User: Which surface does this nanobody cover on its target, a secreted protein from Colletotrichum?

Target: MRASFVHLVLAMALTTQACATYKNCACTDENGNTDDLTTEAVCYGDEKDGWHLIHDQDFKECRYFKKRTWTKGARGIDNCDFREWCHKKGAKGDSRCRSKIRV

Starting nanobody: QVQLVESGGGLVQAGGSLRLSCAASGATSGISLYTWFRQAPGKEREFVAAVYADGSSSTYLPSVKGRFTISRDNAKNTVYLQMSSLKPEDTAVYYCGGLEYSPSGIGPGRVYWGQGTQVTVSS

Model: It covers a mostly helical patch around target L37, E40 and Y44, extending to L53 on a strand and K88 and K89 on another helix. Numbering runs sequentially along each chain, not by an antibody scheme. All structures and binding effects here are computed estimates, untested by experiment.

User: Would the nanobody mutant S32T with G107K be a stronger or weaker candidate?

Model: Weaker, by prediction. In CDR1, S32 grazes target E40, while G107 in CDR3 grazes target H52 and L53. Both changes add bulk, but the mutant has no reliable pose, and neither can be singled out.

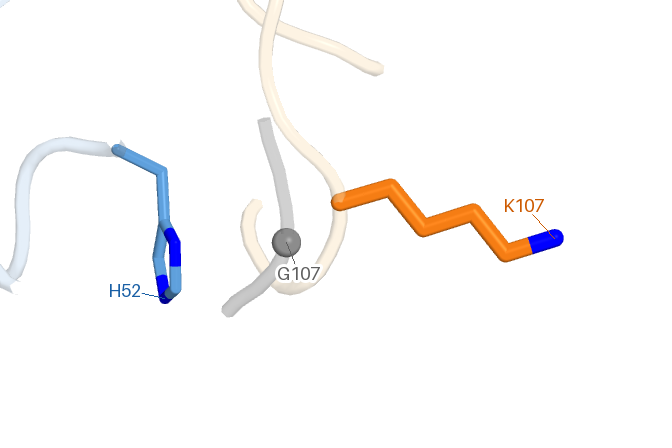
G107K beside target H52, with the old side chain gray, the new one orange and target residues blue. Each close-up shows one of several predicted models, with close polar atoms joined by dashes; the description keeps to bonds found in a majority of the models.

User: L99V would impair recognition. True?

Model: Not true; predicted recognition improves, making this the current lead. Both side chains at this CDR3 position rest against target Y44. The shorter valine may let the loop settle differently, since nanobody P108 now meets target H52.

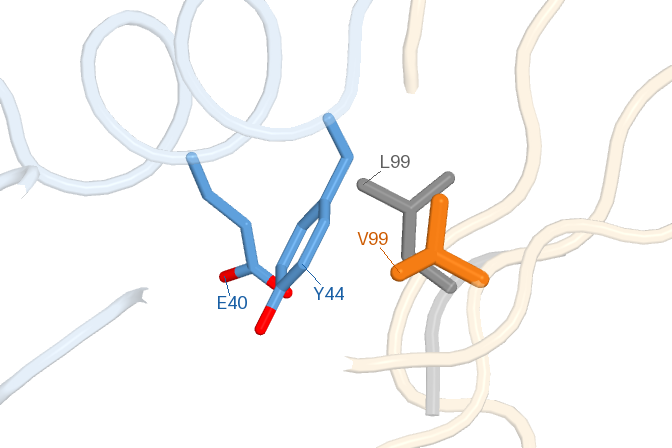
L99V with target E40 and Y44.

User: What verdict would you give Y101N?

Model: Very unfavourable; modelled binding drops sharply. In the current lead, this CDR3 tyrosine hydrogen-bonds to target E40 and lies against E40, Y44 and L53. Asparagine probably lacks the reach and broad surface to do both, and no dependable pose emerges.

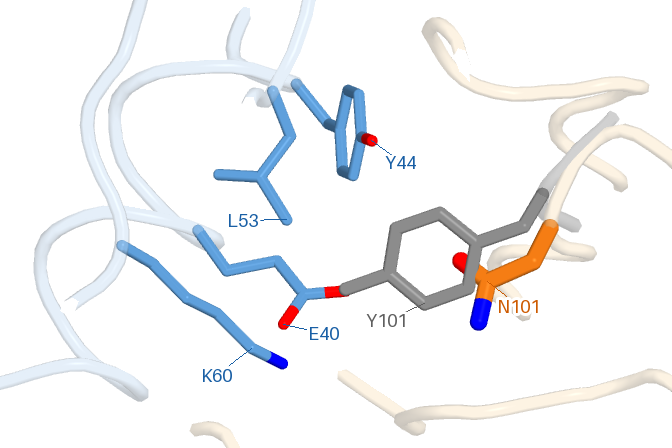
Y101N with target E40, Y44, L53 and K60.

User: Is Y101E expected to increase affinity?

Model: No; a large decrease is expected, again with no settled pose. Glutamate gives up the same ring and would bring a negative charge near target E40, probably replacing a hydrogen bond with repulsion.

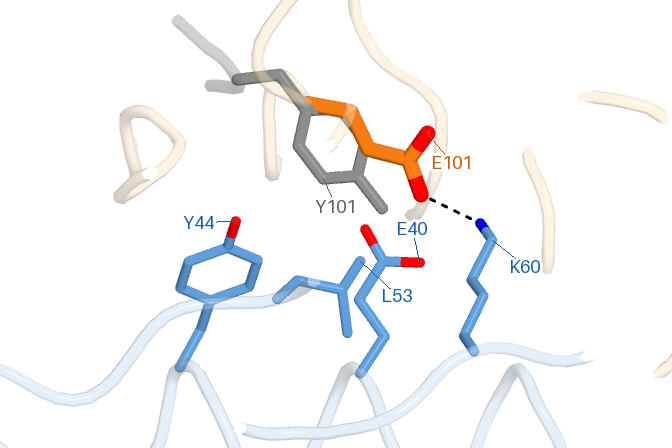
Y101E with target E40, Y44, L53 and K60.

User: Does L33Y with Y101M make a better binder?

Model: No, a worse one in the model. In CDR1, L33 sits against target L37 and E40, and tyrosine adds bulk and a hydroxyl there. Methionine cannot reproduce Y101's hydrogen bond to target E40. The pose is uncertain, and either change could be responsible.

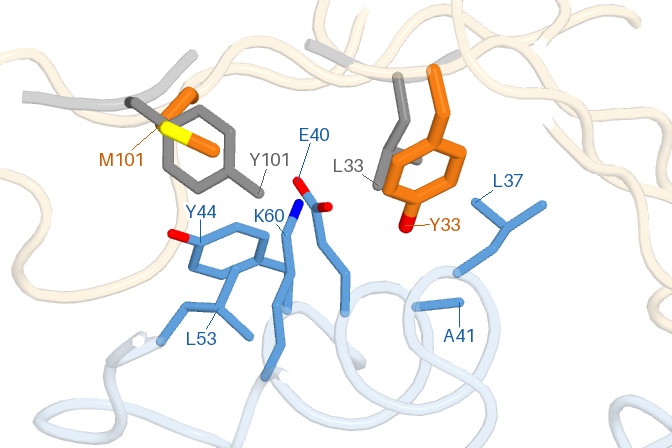
L33Y and Y101M with target L37, E40, A41, Y44, L53 and K60.

User: Would G109P be stronger or weaker?

Model: Much weaker, the prediction suggests. The backbone of G109 in CDR3 hydrogen-bonds to target Y44. Proline has no amide hydrogen and stiffens the chain, so it may disrupt that arrangement, though no convincing pose is available to check.

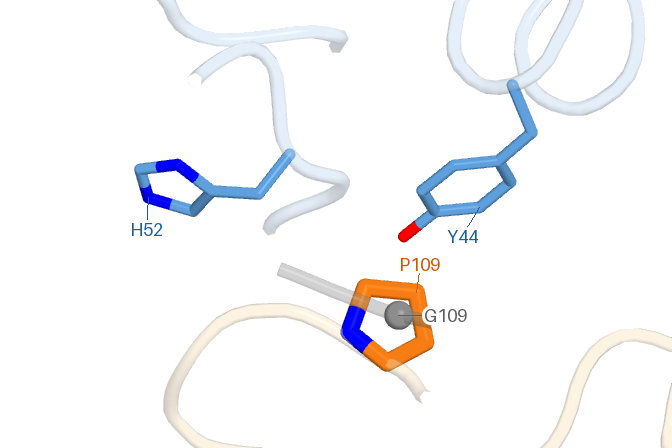
G109P with target Y44 and H52.

User: V51L with S58N would impair recognition. True?

Model: True; predicted recognition suffers badly. Both CDR2 residues only brush target L37. Larger replacements might distort the loop, but such faint contacts don't explain why the mutant finds no clear pose.

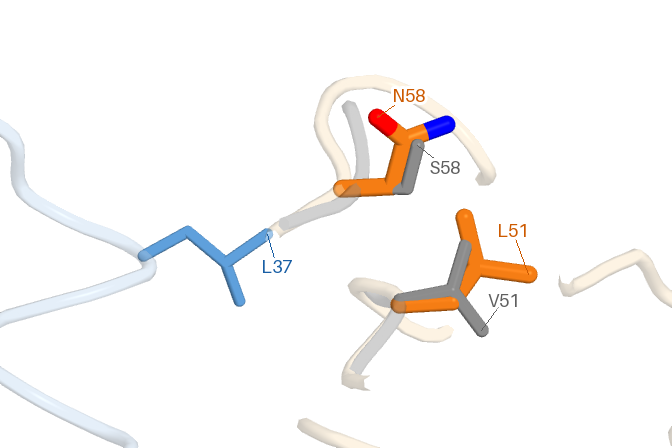
V51L and S58N near target L37, overlaid on the earlier design's pose.

User: What is your verdict on L33F?

Model: Very favourable; computed binding rises greatly, and this becomes the current lead, retaining V99. Phenylalanine keeps leucine's contacts with target L37 and E40 and also reaches A41, so its broad nonpolar ring seems to cover the helix better. Nanobody A50 now meets target L37, and P108 meets target Y44. The gain comes despite Y101 losing its hydrogen bond to target E40 and its packing against Y44 and L53.

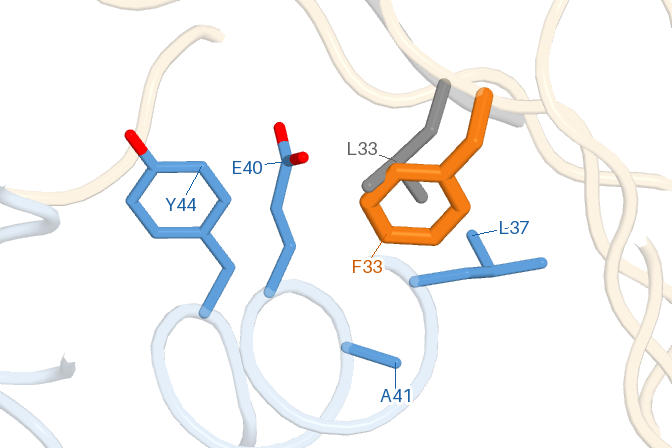
L33F with target L37, E40, A41 and Y44.

User: With F33 in place, is G109P expected to increase affinity?

Model: No; essentially no change is expected, so the current lead stays. Here G109 only skims target Y44, with no hydrogen bond to lose, which may be why proline is now tolerated. Proline rests on Y44 while nanobody P108 leaves it. Nanobody Y101 regains its bond to target E40, but nanobody Y52 loses one to target K60, so the trades appear to cancel.

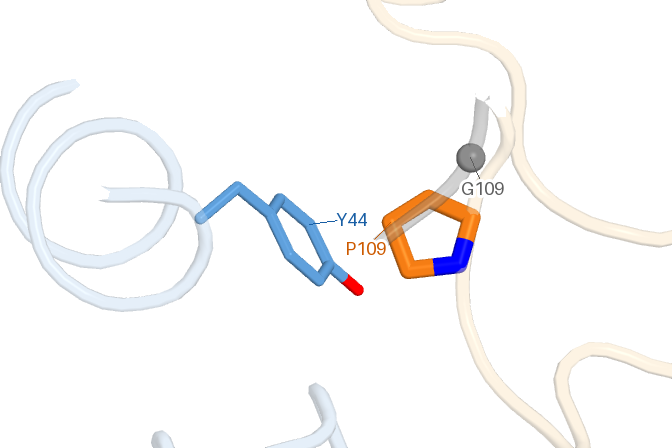
G109P with target Y44.

User: Does F33D make a better binder?

Model: No, a far worse one by prediction, with no trustworthy pose. Aspartate removes the ring covering target L37, E40 and A41, and probably puts its charge too close to that of E40.

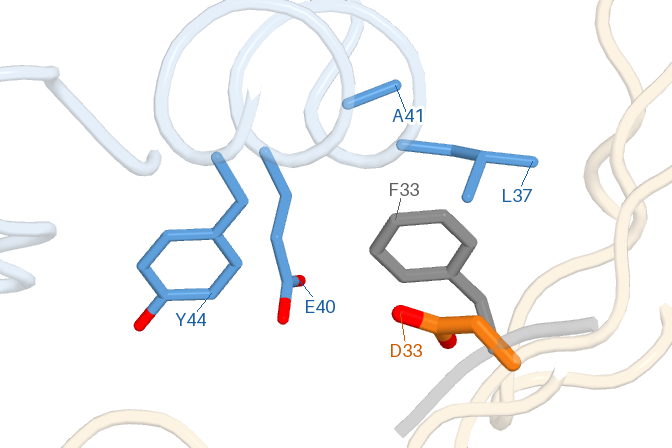
F33D with target L37, E40, A41 and Y44, overlaid on the earlier design's pose.

User: Would S32R be a stronger or weaker candidate?

Model: Far weaker, the model suggests. In the current lead, S32 hydrogen-bonds to target E40. Arginine could pair with glutamate in principle, but here it hardly reaches it and the nanobody shifts position. The site seems to suit a short hydrogen-bond donor.

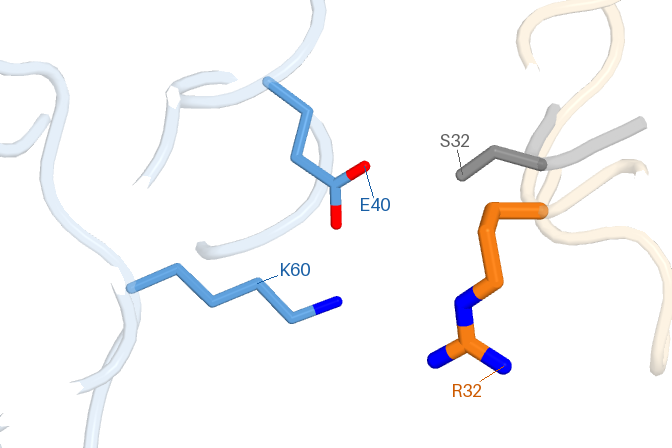
S32R with target E40 and K60.

User: A50M with G105L would impair recognition. True?

Model: True, and severely in the prediction. In CDR2, A50 sits against target L37, while G105 in CDR3 lightly touches target W51, H52 and L53. Either larger side chain could crowd the interface, but the pose is too uncertain to tell.

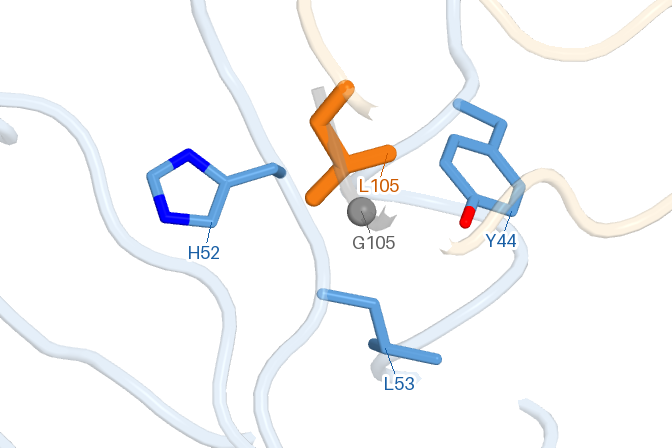
G105L with target Y44, H52 and L53, overlaid on the earlier design's pose.

User: How would you judge Y52Q?

Model: Very unfavourable; predicted binding falls steeply. This CDR2 tyrosine lies against target L37 and hydrogen-bonds to its backbone, as well as to E40 and K60. Glutamine can form hydrogen bonds but probably cannot span these partners as the rigid ring does, and no credible pose results.

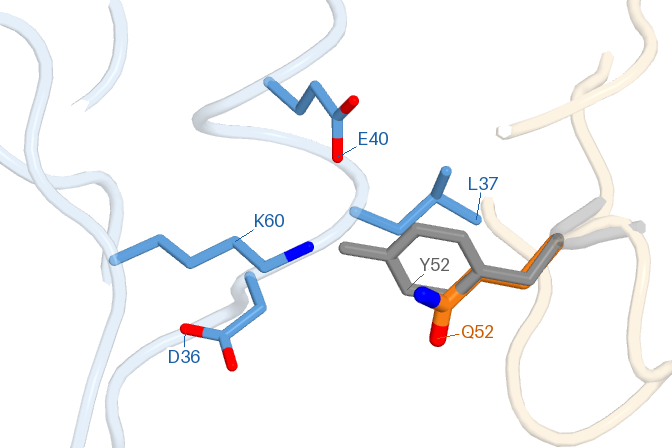
Y52Q with target D36, L37, E40 and K60, overlaid on the earlier design's pose.

User: Is S57D with I106V expected to increase affinity?

Model: No; a large decrease is expected. S57 in CDR2 just grazes target L37, and I106 in CDR3 grazes target W51 and H52. One change adds charge and the other trims a carbon, but these slight contacts don't account for the loss of a reliable pose.

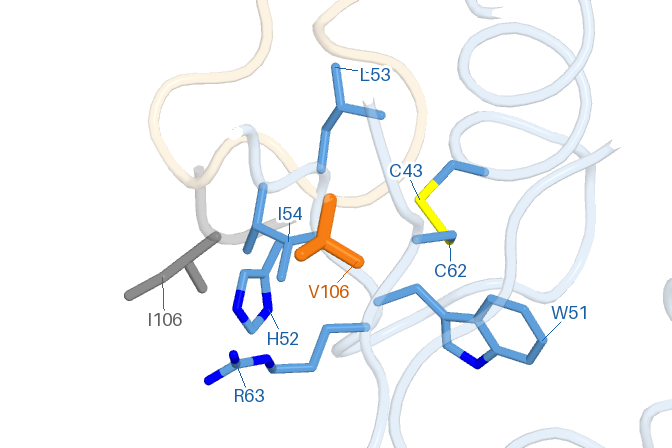
I106V with target residues including W51, H52 and L53, overlaid on the earlier design's pose.

User: Does V99L with G109P make a better binder?

Model: Yes, by prediction, and it becomes the current lead. Leucine and proline both rest on target Y44, which nanobody P108 leaves. Nanobody Y101 regains its hydrogen bond to target E40, and framework P62 meets target G90. Since G109P alone is neutral in this setting, leucine seems to help alongside proline, although valine scores better in the starting design.

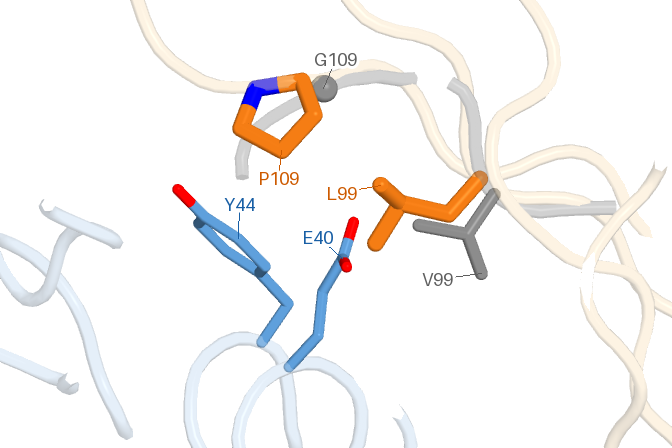
V99L and G109P with target E40 and Y44.

User: Would F33T be stronger or weaker?

Model: Much weaker, as modelled. Threonine touches and hydrogen-bonds to target E40 but gives up the ring's contacts with L37 and A41. Nanobody S32 and Y52 lose their bonds to E40, and Y52 also loses one to the backbone of target D36. New packing by nanobody L99 and Y101 apparently cannot compensate.

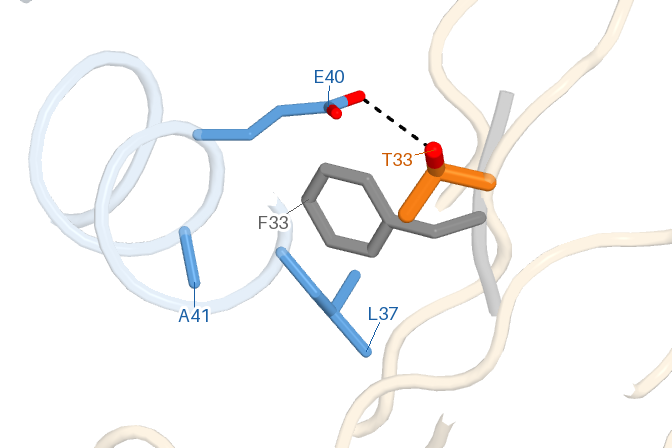
F33T with target L37, E40 and A41.

User: Which design comes out best overall?

Model: The one carrying L33F and G109P, with position 99 back to leucine. It is predicted to bind far better than the start, with a confidently modelled interface.

Final nanobody: QVQLVESGGGLVQAGGSLRLSCAASGATSGISFYTWFRQAPGKEREFVAAVYADGSSSTYLPSVKGRFTISRDNAKNTVYLQMSSLKPEDTAVYYCGGLEYSPSGIGPPRVYWGQGTQVTVSS

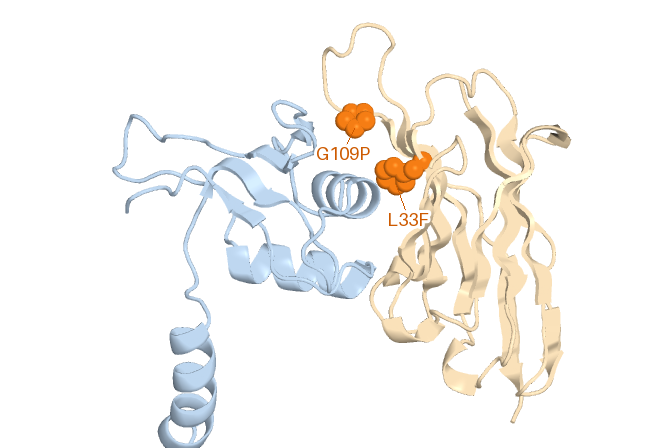
The final complex, with the target pale blue, the nanobody pale orange and side chains that differ from the start as orange spheres.

User: What does this target want from a binder?

Model: The predictions favor nonpolar cover for its helix and well-placed hydrogen bonds to E40. On the nanobody, that means phenylalanine at 33 over target L37, E40 and A41, serine at 32, and tyrosines at 52 and 101. Target Y44 suits nanobody L99 paired with P109, though both preferences depend on the surrounding sequence.

Around this core, nanobody A50 and T59 meet target L37, framework F47 rests on target K89, and framework R45 forms a salt bridge with target D46, although none is tested alone.

The predictions argue against small polar or acidic residues at 33, arginine at 32, replacing either tyrosine, and proline at 109 where the glycine backbone bonds to the target. Paired changes at lightly touching loop positions also fare poorly, so a faint contact is no sign that a position is free to vary.